The target is a DUF952 domain-containing protein from Kitasatospora.

Target sequence: MILHLAPLDDWLRDPGRPYSATSLLTDGYIHCSPDEPTALAVANVFFAAAPDPLMALLIEEDRVEPMIRWEAPTGDRPPGTAPDVLFPHIYGRLNRTAVVGLEKLERGPDGRWARFLPWS

Starting nanobody, numbered sequentially along the chain: QVQLQESGGGLVQAGGSLRLSCAAAGRTFGDYDMGWFRQAPGKEREFVGTMSSKSGSTYYADSVKGRFIISRDNAKNTVYLQMNSLKPEDTAVYYCAAYPDLLALIRGDLYWGQGTQVTVSS

Co-folded model of the target and the binder:
Amino acid sequence: MILHLAPLDDWLRDPGRPYSATSLLTDGYIHCSPDEPTALAVANVFFAAAPDPLMALLIEEDRVEPMIRWEAPTGDRPPGTAPDVLFPHIYGRLNRTAVVGLEKLERGPDGRWARFLPWS
Amino acid sequence: QVQLQESGGGLVQAGGSLRLSCAAAGRTFGDYDMGWFRQAPGKEREFVGTMSSKSGSTYYADSVKGRFIISRDNAKNTVYLQMNSLKPEDTAVYYCAAYPDLLALIRGDLYWGQGTQVTVSS
């Protein structure tokens, strides 16, 4: 189980076609996190000002059609992640059938992303 | 299974209003979230808005927030899209869609209507 963070609007574009994050064009792959604690750290570093709702898409690795590589961060490791963390990168447009769960991120009183909630 | 039929499209001048309807057939209408999408010629189909069947909560694309309003009449098995302050860039075929929940929408597991043309002239 791996996680991808994006604003809801990104997932809602053309739902009949494979998903393409902006990073696929700029970096060559879709960014994912190995677990919720790591995804939360990423959210607070790279998505601090993201519009609500910010979504965590739960992806079943075995269902992903493009190649996945587990790679070290391409810059400074996000604070709050393990020193030797590897990130799953999806090298291609994501088949939507690989998405098996959906959560939203909730901000705490300090304005930081604090937790994952079921989308209801 | 759900069968959806849009109506109410037409030609309207910029700044005008139009109300689309989407009639659903099937005894499971109340179990489905409803949404609206649109497709301009040569473009990808884009999300317009969705309404939760459970809470009635709505969520809209930024391009239509404050101008478009989704409403629902469960007694008539119908969802509506009220489009106000229309612009030429709103010209598209408008589709309604039904899906059990947002996860199904994100996965692309939805029922589509036939579409209705909206043309906004300047």
């Amino acid at each position: 189980m791996i996680l991808h963070l994006a604003p809801l609007d990104d997932w809602l574009r053309d739902p009949g076609r494979p998903y393409s994050a902006t990073s696929l064009l700029t970096d060559g792959y879709i960014h994912c996190s190995p677990d919720e604690p790591t995804a939360l750290a990423v959210a607070n570093v790279f998505f601090a000002a993201a519009p609500d709702p910010l979504m965590a898409l739960l992806i079943e690795e075995d269902r992903v059609e493009p190649m996945i590589r587990w790679e070290a961060p391409t810059g400074d490791r996000p604070p709050g992640t393990a020193p030797d963390v590897l990130f799953p990168h999806i090298y291609g447009r994501l088949n939507r059938t690989a998405v098996v769960g959906l959560e939203k991120l909730e901000r705490g009183p300090d304005g930081r992303w604090a937790r994952f909630l079921p989308w209801s | 299974q759900v069968q959806l039929q849009e109506s109410g499209g037409g030609l309207v001048q910029a700044g005008g209003s139009l109300r689309l309807s989407c009639a659903a057939a099937g005894r499971t209408f109340g179990d489905y979230d409803m949404g609206w999408f649109r497709q301009a010629p040569g473009k990808e189909r884009e999300f317009v808005g969705t309404m939760s069947s459970k809470s009635g909560s709505t969520y809209y694309a930024d391009s239509v927030k404050g101008r478009f309003i989704i409403s629902r009449d469960n007694a008539k098995n119908t969802v509506y899209l009220q489009m106000n302050s229309l612009k030429p860039e709103d010209t598209a075929v408008y589709y309604c869609a039904a899906y059990p929940d947002l996860l199904a929408l994100i996965r692309g597991d939805l029922y589509w209507g036939q579409g209705t043309q909206v043309t906004v002239s300047s």

None of these binders was made or tested; all structures and binding effects are computed predictions.

## Candidate 1: Ala104Ser

Ala104, in the binder's CDR3 loop, had no steady contact with the target. The Ala104Ser variant was predicted to keep about the same affinity, and the starting design was retained. Serine made no steady contact either, so its hydroxyl probably had no partner on the target.

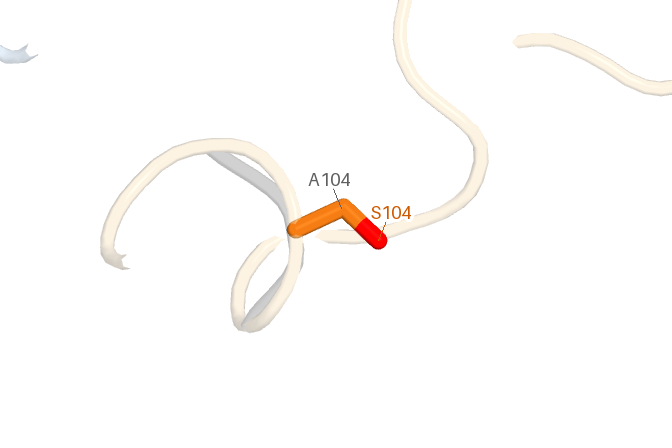
Ala104Ser, with no target residue near enough to draw; close-ups show the old side chain in gray, the new in orange and target residues in blue. Here and below, any dashes link polar atoms that lie close in one sampled model; the text counts only contacts that most of the models share.

## Candidate 2: Leu102Trp

The binder's Leu102, in CDR3, rested against target Leu8, Leu102 and Trp119. Per the model, binding after Leu102Trp moved upward, and this became the best design so far. Tryptophan lay against target Leu8, Leu12, Trp119 and Ser120, while binder Leu105 lost touch with target Pro15. The broad indole ring probably covered this hydrophobic patch more fully.

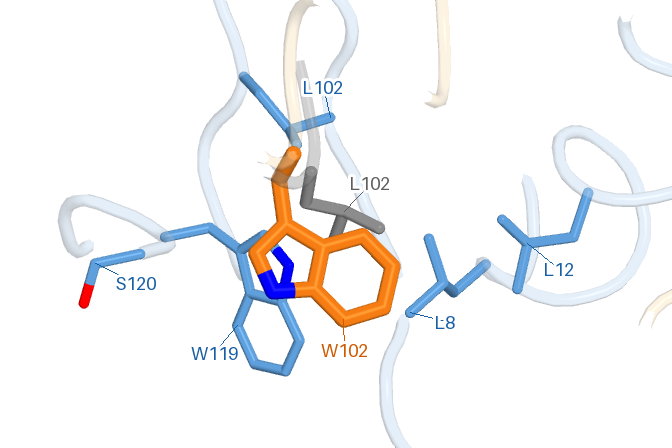
Leu102Trp beside target Leu8, Leu12, Leu102, Trp119 and Ser120.

## Candidate 3: Tyr59Ser

Tyr59, in the binder's CDR2, touched target Leu8, Leu12 and Pro53 and hydrogen-bonded to Asp9. Tyr59Ser was predicted to be favorable and was carried forward alongside Trp102.

Serine only grazed target Leu8 and Pro53, but the framework gained contacts. Binder Phe47 reached target Leu8, and binder Arg45 and Asp62 formed backbone-involving hydrogen bonds with target Asp14 and Asp9, respectively. Binder Asp62 also escaped its like-charge approach to Asp9, while Trp102 left target Leu8 and Leu12. Removing the ring may have let the framework settle better.

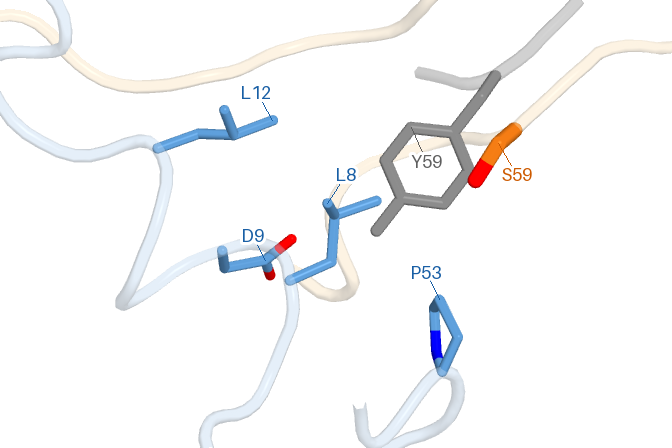
Tyr59Ser beside target Leu8, Asp9, Leu12 and Pro53.

## Candidate 4: Trp102Leu

The binder's Trp102 now lay against target Gly101, Leu102 and Trp119. With Trp102Leu, predicted binding suffered badly, so tryptophan stayed. Leucine kept target Leu102 and Trp119 but missed Gly101. Binder Ile106 lost target Val99 and traded its backbone hydrogen bond with Trp11 for one with Arg96. The large ring seemed to help position the loop as well as cover the patch.

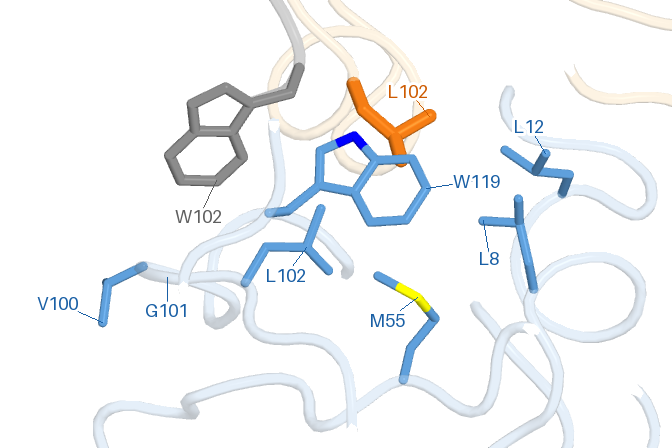
Trp102Leu among target Leu8, Leu12, Gly101, Leu102 and Trp119.

## Candidate 5: Arg107Leu

Arg107, in the binder's CDR3, leaned on target Thr97 and hydrogen-bonded to the backbone of Val99, despite the positive charge of nearby target Arg63. The Arg107Leu variant lost much of its predicted affinity and was dropped. Leucine touched target Arg96 and Thr97 but had no side-chain donor for Val99. That hydrogen bond was probably worth more than relief from charge repulsion.

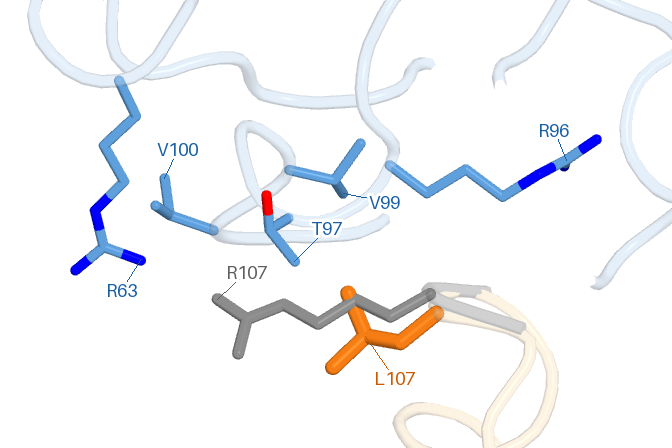
Arg107Leu near target Arg63, Arg96, Thr97 and Val99.

## Candidate 6: Leu110Tyr

Leu110, late in the binder's CDR3, sat against target Pro15. Modelled binding after Leu110Tyr fell far below the best design so far, and leucine was kept. Tyrosine still touched Pro15, and binder Ile106 reached target Leu57, but binder Arg45 lost a hydrogen bond to target Asp14. The ring may have disturbed the neighboring framework, though these small changes hardly explained so large a loss.

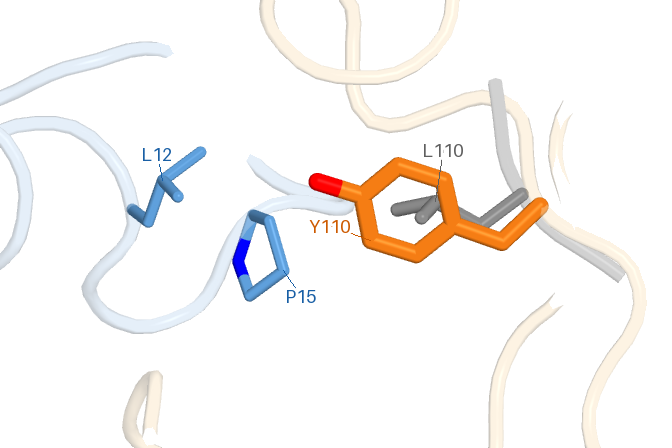
Leu110Tyr beside target Leu12 and Pro15.

## Candidate 7: Arg107Ser

This edit replaced the binder arginine that reached target Thr97 and the Val99 backbone, close to Arg63. Arg107Ser was computed to be strongly unfavorable and was set aside. Serine merely brushed target Pro15 and Arg96. It can donate a hydrogen bond, but was probably too short to deliver one to Val99.

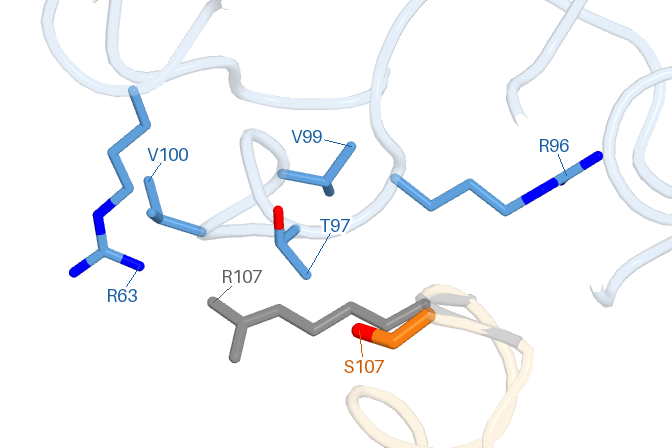
Arg107Ser near target Arg63, Arg96, Thr97 and Val99.

## Candidate 8: Arg107Lys

Lysine, also long and positive, took the place of binder Arg107 and its contacts with target Thr97 and Val99. Predicted binding suffered heavily, so arginine remained. Lysine held neither contact yet still sat near target Arg63, and binder Trp102 shifted from target Gly101 to Leu8. The site apparently needed the reach and hydrogen-bonding geometry of the guanidinium group, which charge alone could not replace.

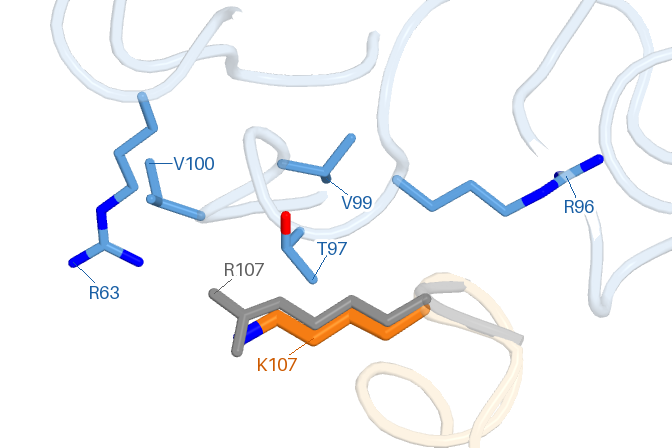
Arg107Lys near target Arg63, Arg96, Thr97 and Val99.

## Candidate 9: Gly108Asn

Gly108, in the binder's CDR3, lightly touched target Pro15, Gly16 and Arg96. The Gly108Asn variant was predicted to lose a great deal of affinity and was not kept. The model could not place it reliably, leaving no new contacts to interpret. Glycine may have fitted a tight space or allowed a backbone turn that other residues resist.

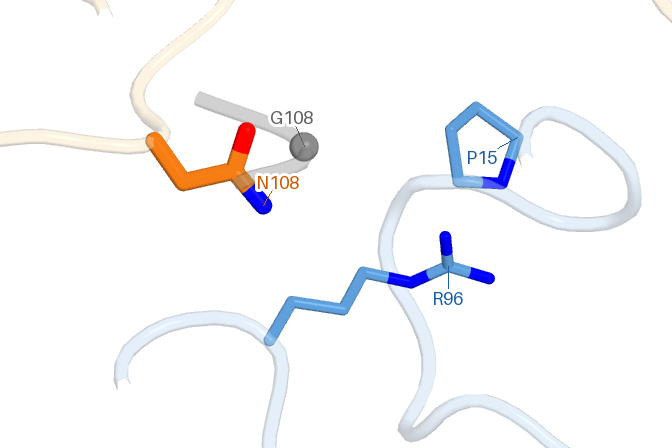
Gly108Asn laid onto the earlier design's pose, with target Pro15 and Arg96.

## Candidate 10: Ser59Phe

The binder's Ser59 made only glancing contact with target Leu8 and Pro53. Per the model, binding after Ser59Phe moved sharply downward, and serine stayed. Phenylalanine pressed against both residues, and binder Trp102 returned to target Leu8 and Leu12. However, the gains that had come with serine at binder Arg45, Phe47 and Asp62 vanished. Like tyrosine, this ring seemed to make local contacts at the framework's expense.

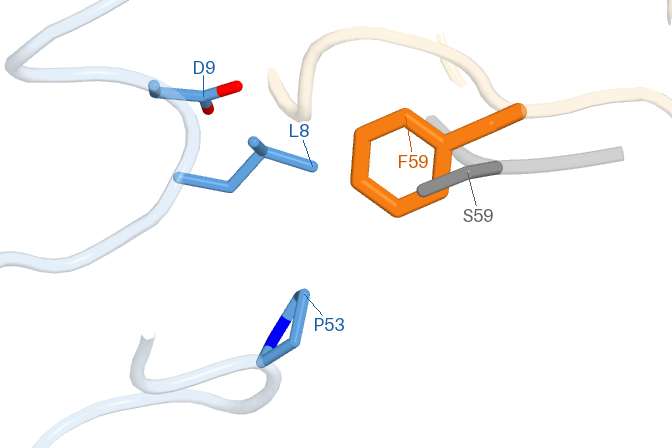
Ser59Phe beside target Leu8, Asp9 and Pro53.

## Candidate 11: Leu103Trp

Leu103, in the binder's CDR3, skimmed target Val99 and Val100. Leu103Trp was predicted to be unfavorable and was discarded. Tryptophan spread along the target from Val99 to Leu102, but binder Trp102 moved from target Gly101 to Leu8. Binder Phe47 lost target Leu8, and binder Lys65 lost its hydrogen bond to the backbone of target Asp52. The added bulk probably shifted contacts that mattered more.

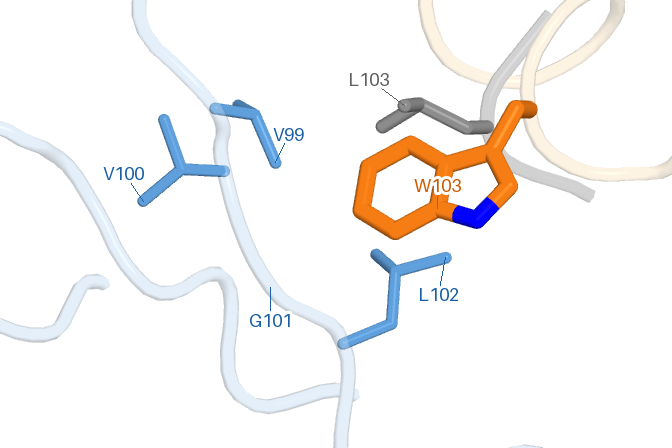
Leu103Trp along target Val99, Val100, Gly101 and Leu102.

## Candidate 12: Ile106Phe

Ile106, in the binder's CDR3, nestled against target Trp11, Val99 and Leu102, with a backbone hydrogen bond to Trp11. On Ile106Phe, modelled binding suffered greatly, and isoleucine was retained. Of that hydrophobic group, phenylalanine touched only Trp11, and the backbone bond switched to target Arg96. Binder Arg107 and Leu110 stopped resting on target Thr97 and Pro15, respectively. The ring was probably too large for the pocket.

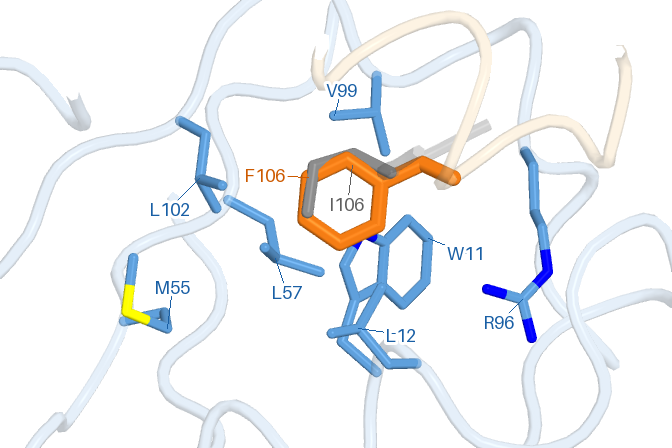
Ile106Phe among target Trp11, Leu57, Arg96, Val99 and Leu102.

## Candidate 13: Ile106Trp

Tryptophan replaced binder Ile106 at its seat among target Trp11, Val99 and Leu102. The Ile106Trp variant was expected to bind far more weakly and was dropped. No dependable arrangement of the complex emerged. The result was consistent with a pocket too small for aromatic side chains.

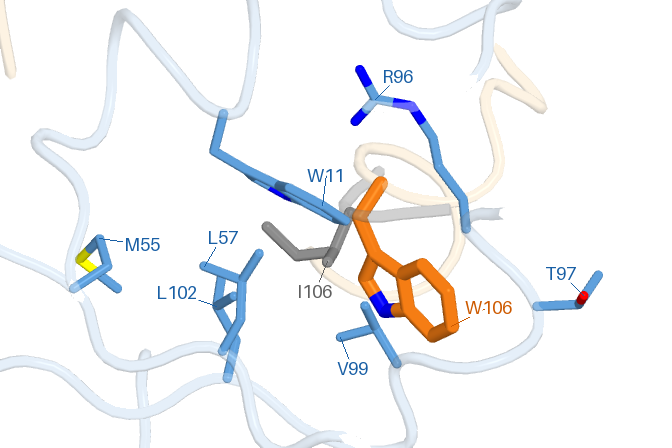
Ile106Trp among target Trp11, Met55, Leu57, Val99 and Leu102.

## Candidate 14: Gly108Leu

This edit added a hydrophobic side chain where binder Gly108 passed close to target Pro15, Gly16 and Arg96. Computed binding moved steeply downward, so glycine stayed. The binder took a different pose, with Leu108 against target His31 and Phe46. Those contacts suggested that the original arrangement could not accommodate leucine.

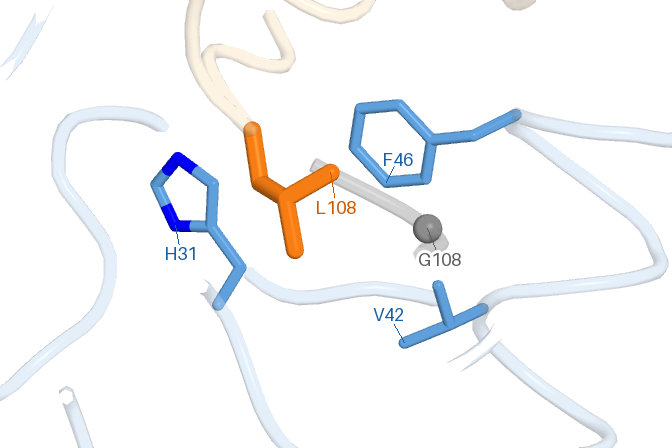
Gly108Leu with the old binder laid onto the new pose, near target His31, Val42 and Phe46.

## Candidate 15: Gly108Gln

Glutamine, polar and flexible, replaced binder Gly108 beside target Pro15, Gly16 and Arg96. Gly108Gln was predicted to be highly unfavorable and was not adopted. Its position on the target was uncertain. Since polar and hydrophobic replacements had both fared poorly, space or backbone shape seemed more important than polarity.

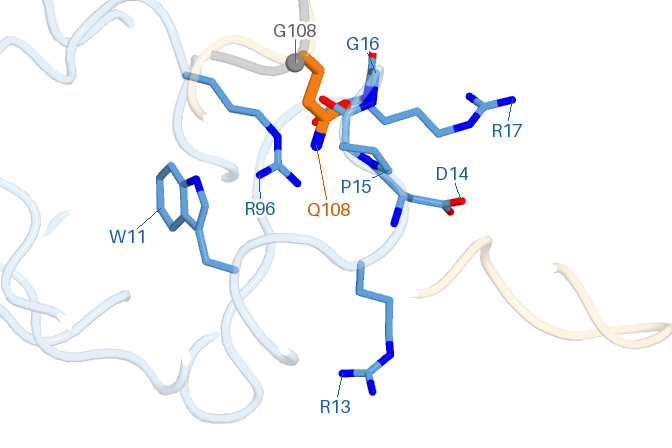
Gly108Gln laid onto the earlier design's pose, with target Trp11, Pro15, Gly16 and Arg96.

## Candidate 16: Ile106Val/Leu110Ile

Binder Ile106 touched target Trp11, Val99 and Leu102, while binder Leu110 touched target Pro15. With Ile106Val/Leu110Ile, predicted binding improved, and both edits joined the best design so far.

Val106 kept target Trp11, including the backbone bond, and Leu102, but gave up Val99. Ile110 stayed on Pro15. Binder Leu103 settled onto target Val99 and Val100, Trp102 exchanged target Gly101 for Leu8, and binder Asp62 left target Pro51. Compact branched side chains may have seated the loop better, but neither edit was tested alone, so neither could take the credit.

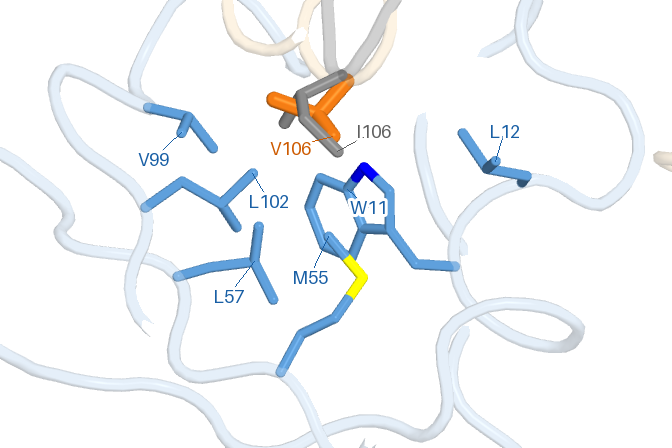
Ile106Val among target Trp11, Leu12, Val99 and Leu102.

## Candidate 17: Gly108Asn

In the updated binder, Gly108 still brushed target Pro15 and Arg96. The Gly108Asn variant again showed a large predicted loss of affinity, and glycine was kept. Its pose could not be established with confidence. The edits at 106 and 110 had apparently not eased the constraint here.

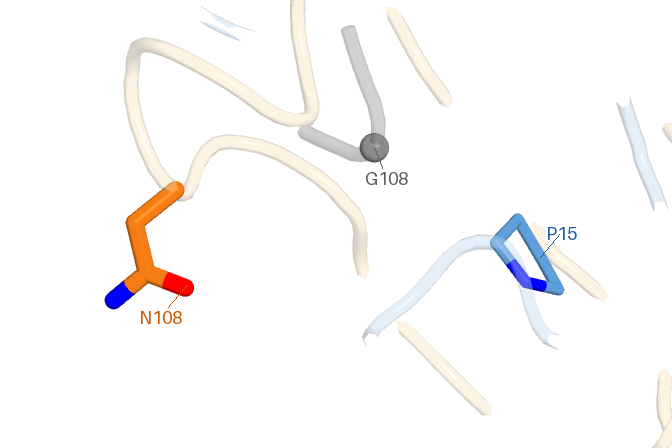
Gly108Asn laid onto the earlier design's pose, with target Pro15.

## Final design

The best design overall was candidate 16, carrying Tyr59Ser/Leu102Trp/Ile106Val/Leu110Ile. It was predicted to bind far better than the starting nanobody, with a confidently modelled interface.

Final sequence: QVQLQESGGGLVQAGGSLRLSCAAAGRTFGDYDMGWFRQAPGKEREFVGTMSSKSGSTSYADSVKGRFIISRDNAKNTVYLQMNSLKPEDTAVYYCAAYPDWLALVRGDIYWGQGTQVTVSS

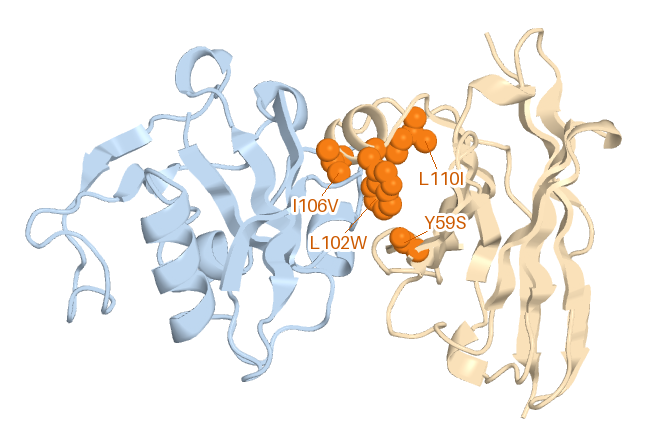
The final complex, with the target pale blue, the binder pale orange and side chains that differ from the start as orange spheres.

## What this target wants from a binder

The predictions favored a hydrophobic CDR3 with each side chain sized to its site. Binder position 102 preferred tryptophan, against target Leu8, Leu102 and Trp119. Position 106 suited a compact aliphatic residue beside target Trp11, and 110 suited one on target Pro15, with valine and isoleucine the best pair tried. Leucine served at 103, on target Val99 and Val100. Position 107 needed arginine, which hydrogen-bonded to the backbone of target Thr97 and Val99, and 108 needed glycine.

The framework carried the rest of the modelled interface. Binder Phe37 and Trp112 met target Pro15, Phe47 covered target Leu8 and Leu12, Arg45 hydrogen-bonded to target Asp14, and Glu44 and Glu46 formed salt bridges with target Arg13. These positions were never edited, but a small serine at binder 59 appeared to help the framework sit well.

The predictions argued against aromatic rings at binder 59, 103, 106 and 110, and against replacing Arg107 or Gly108. Extra contact at one residue did not help when the surrounding interface lost its fit.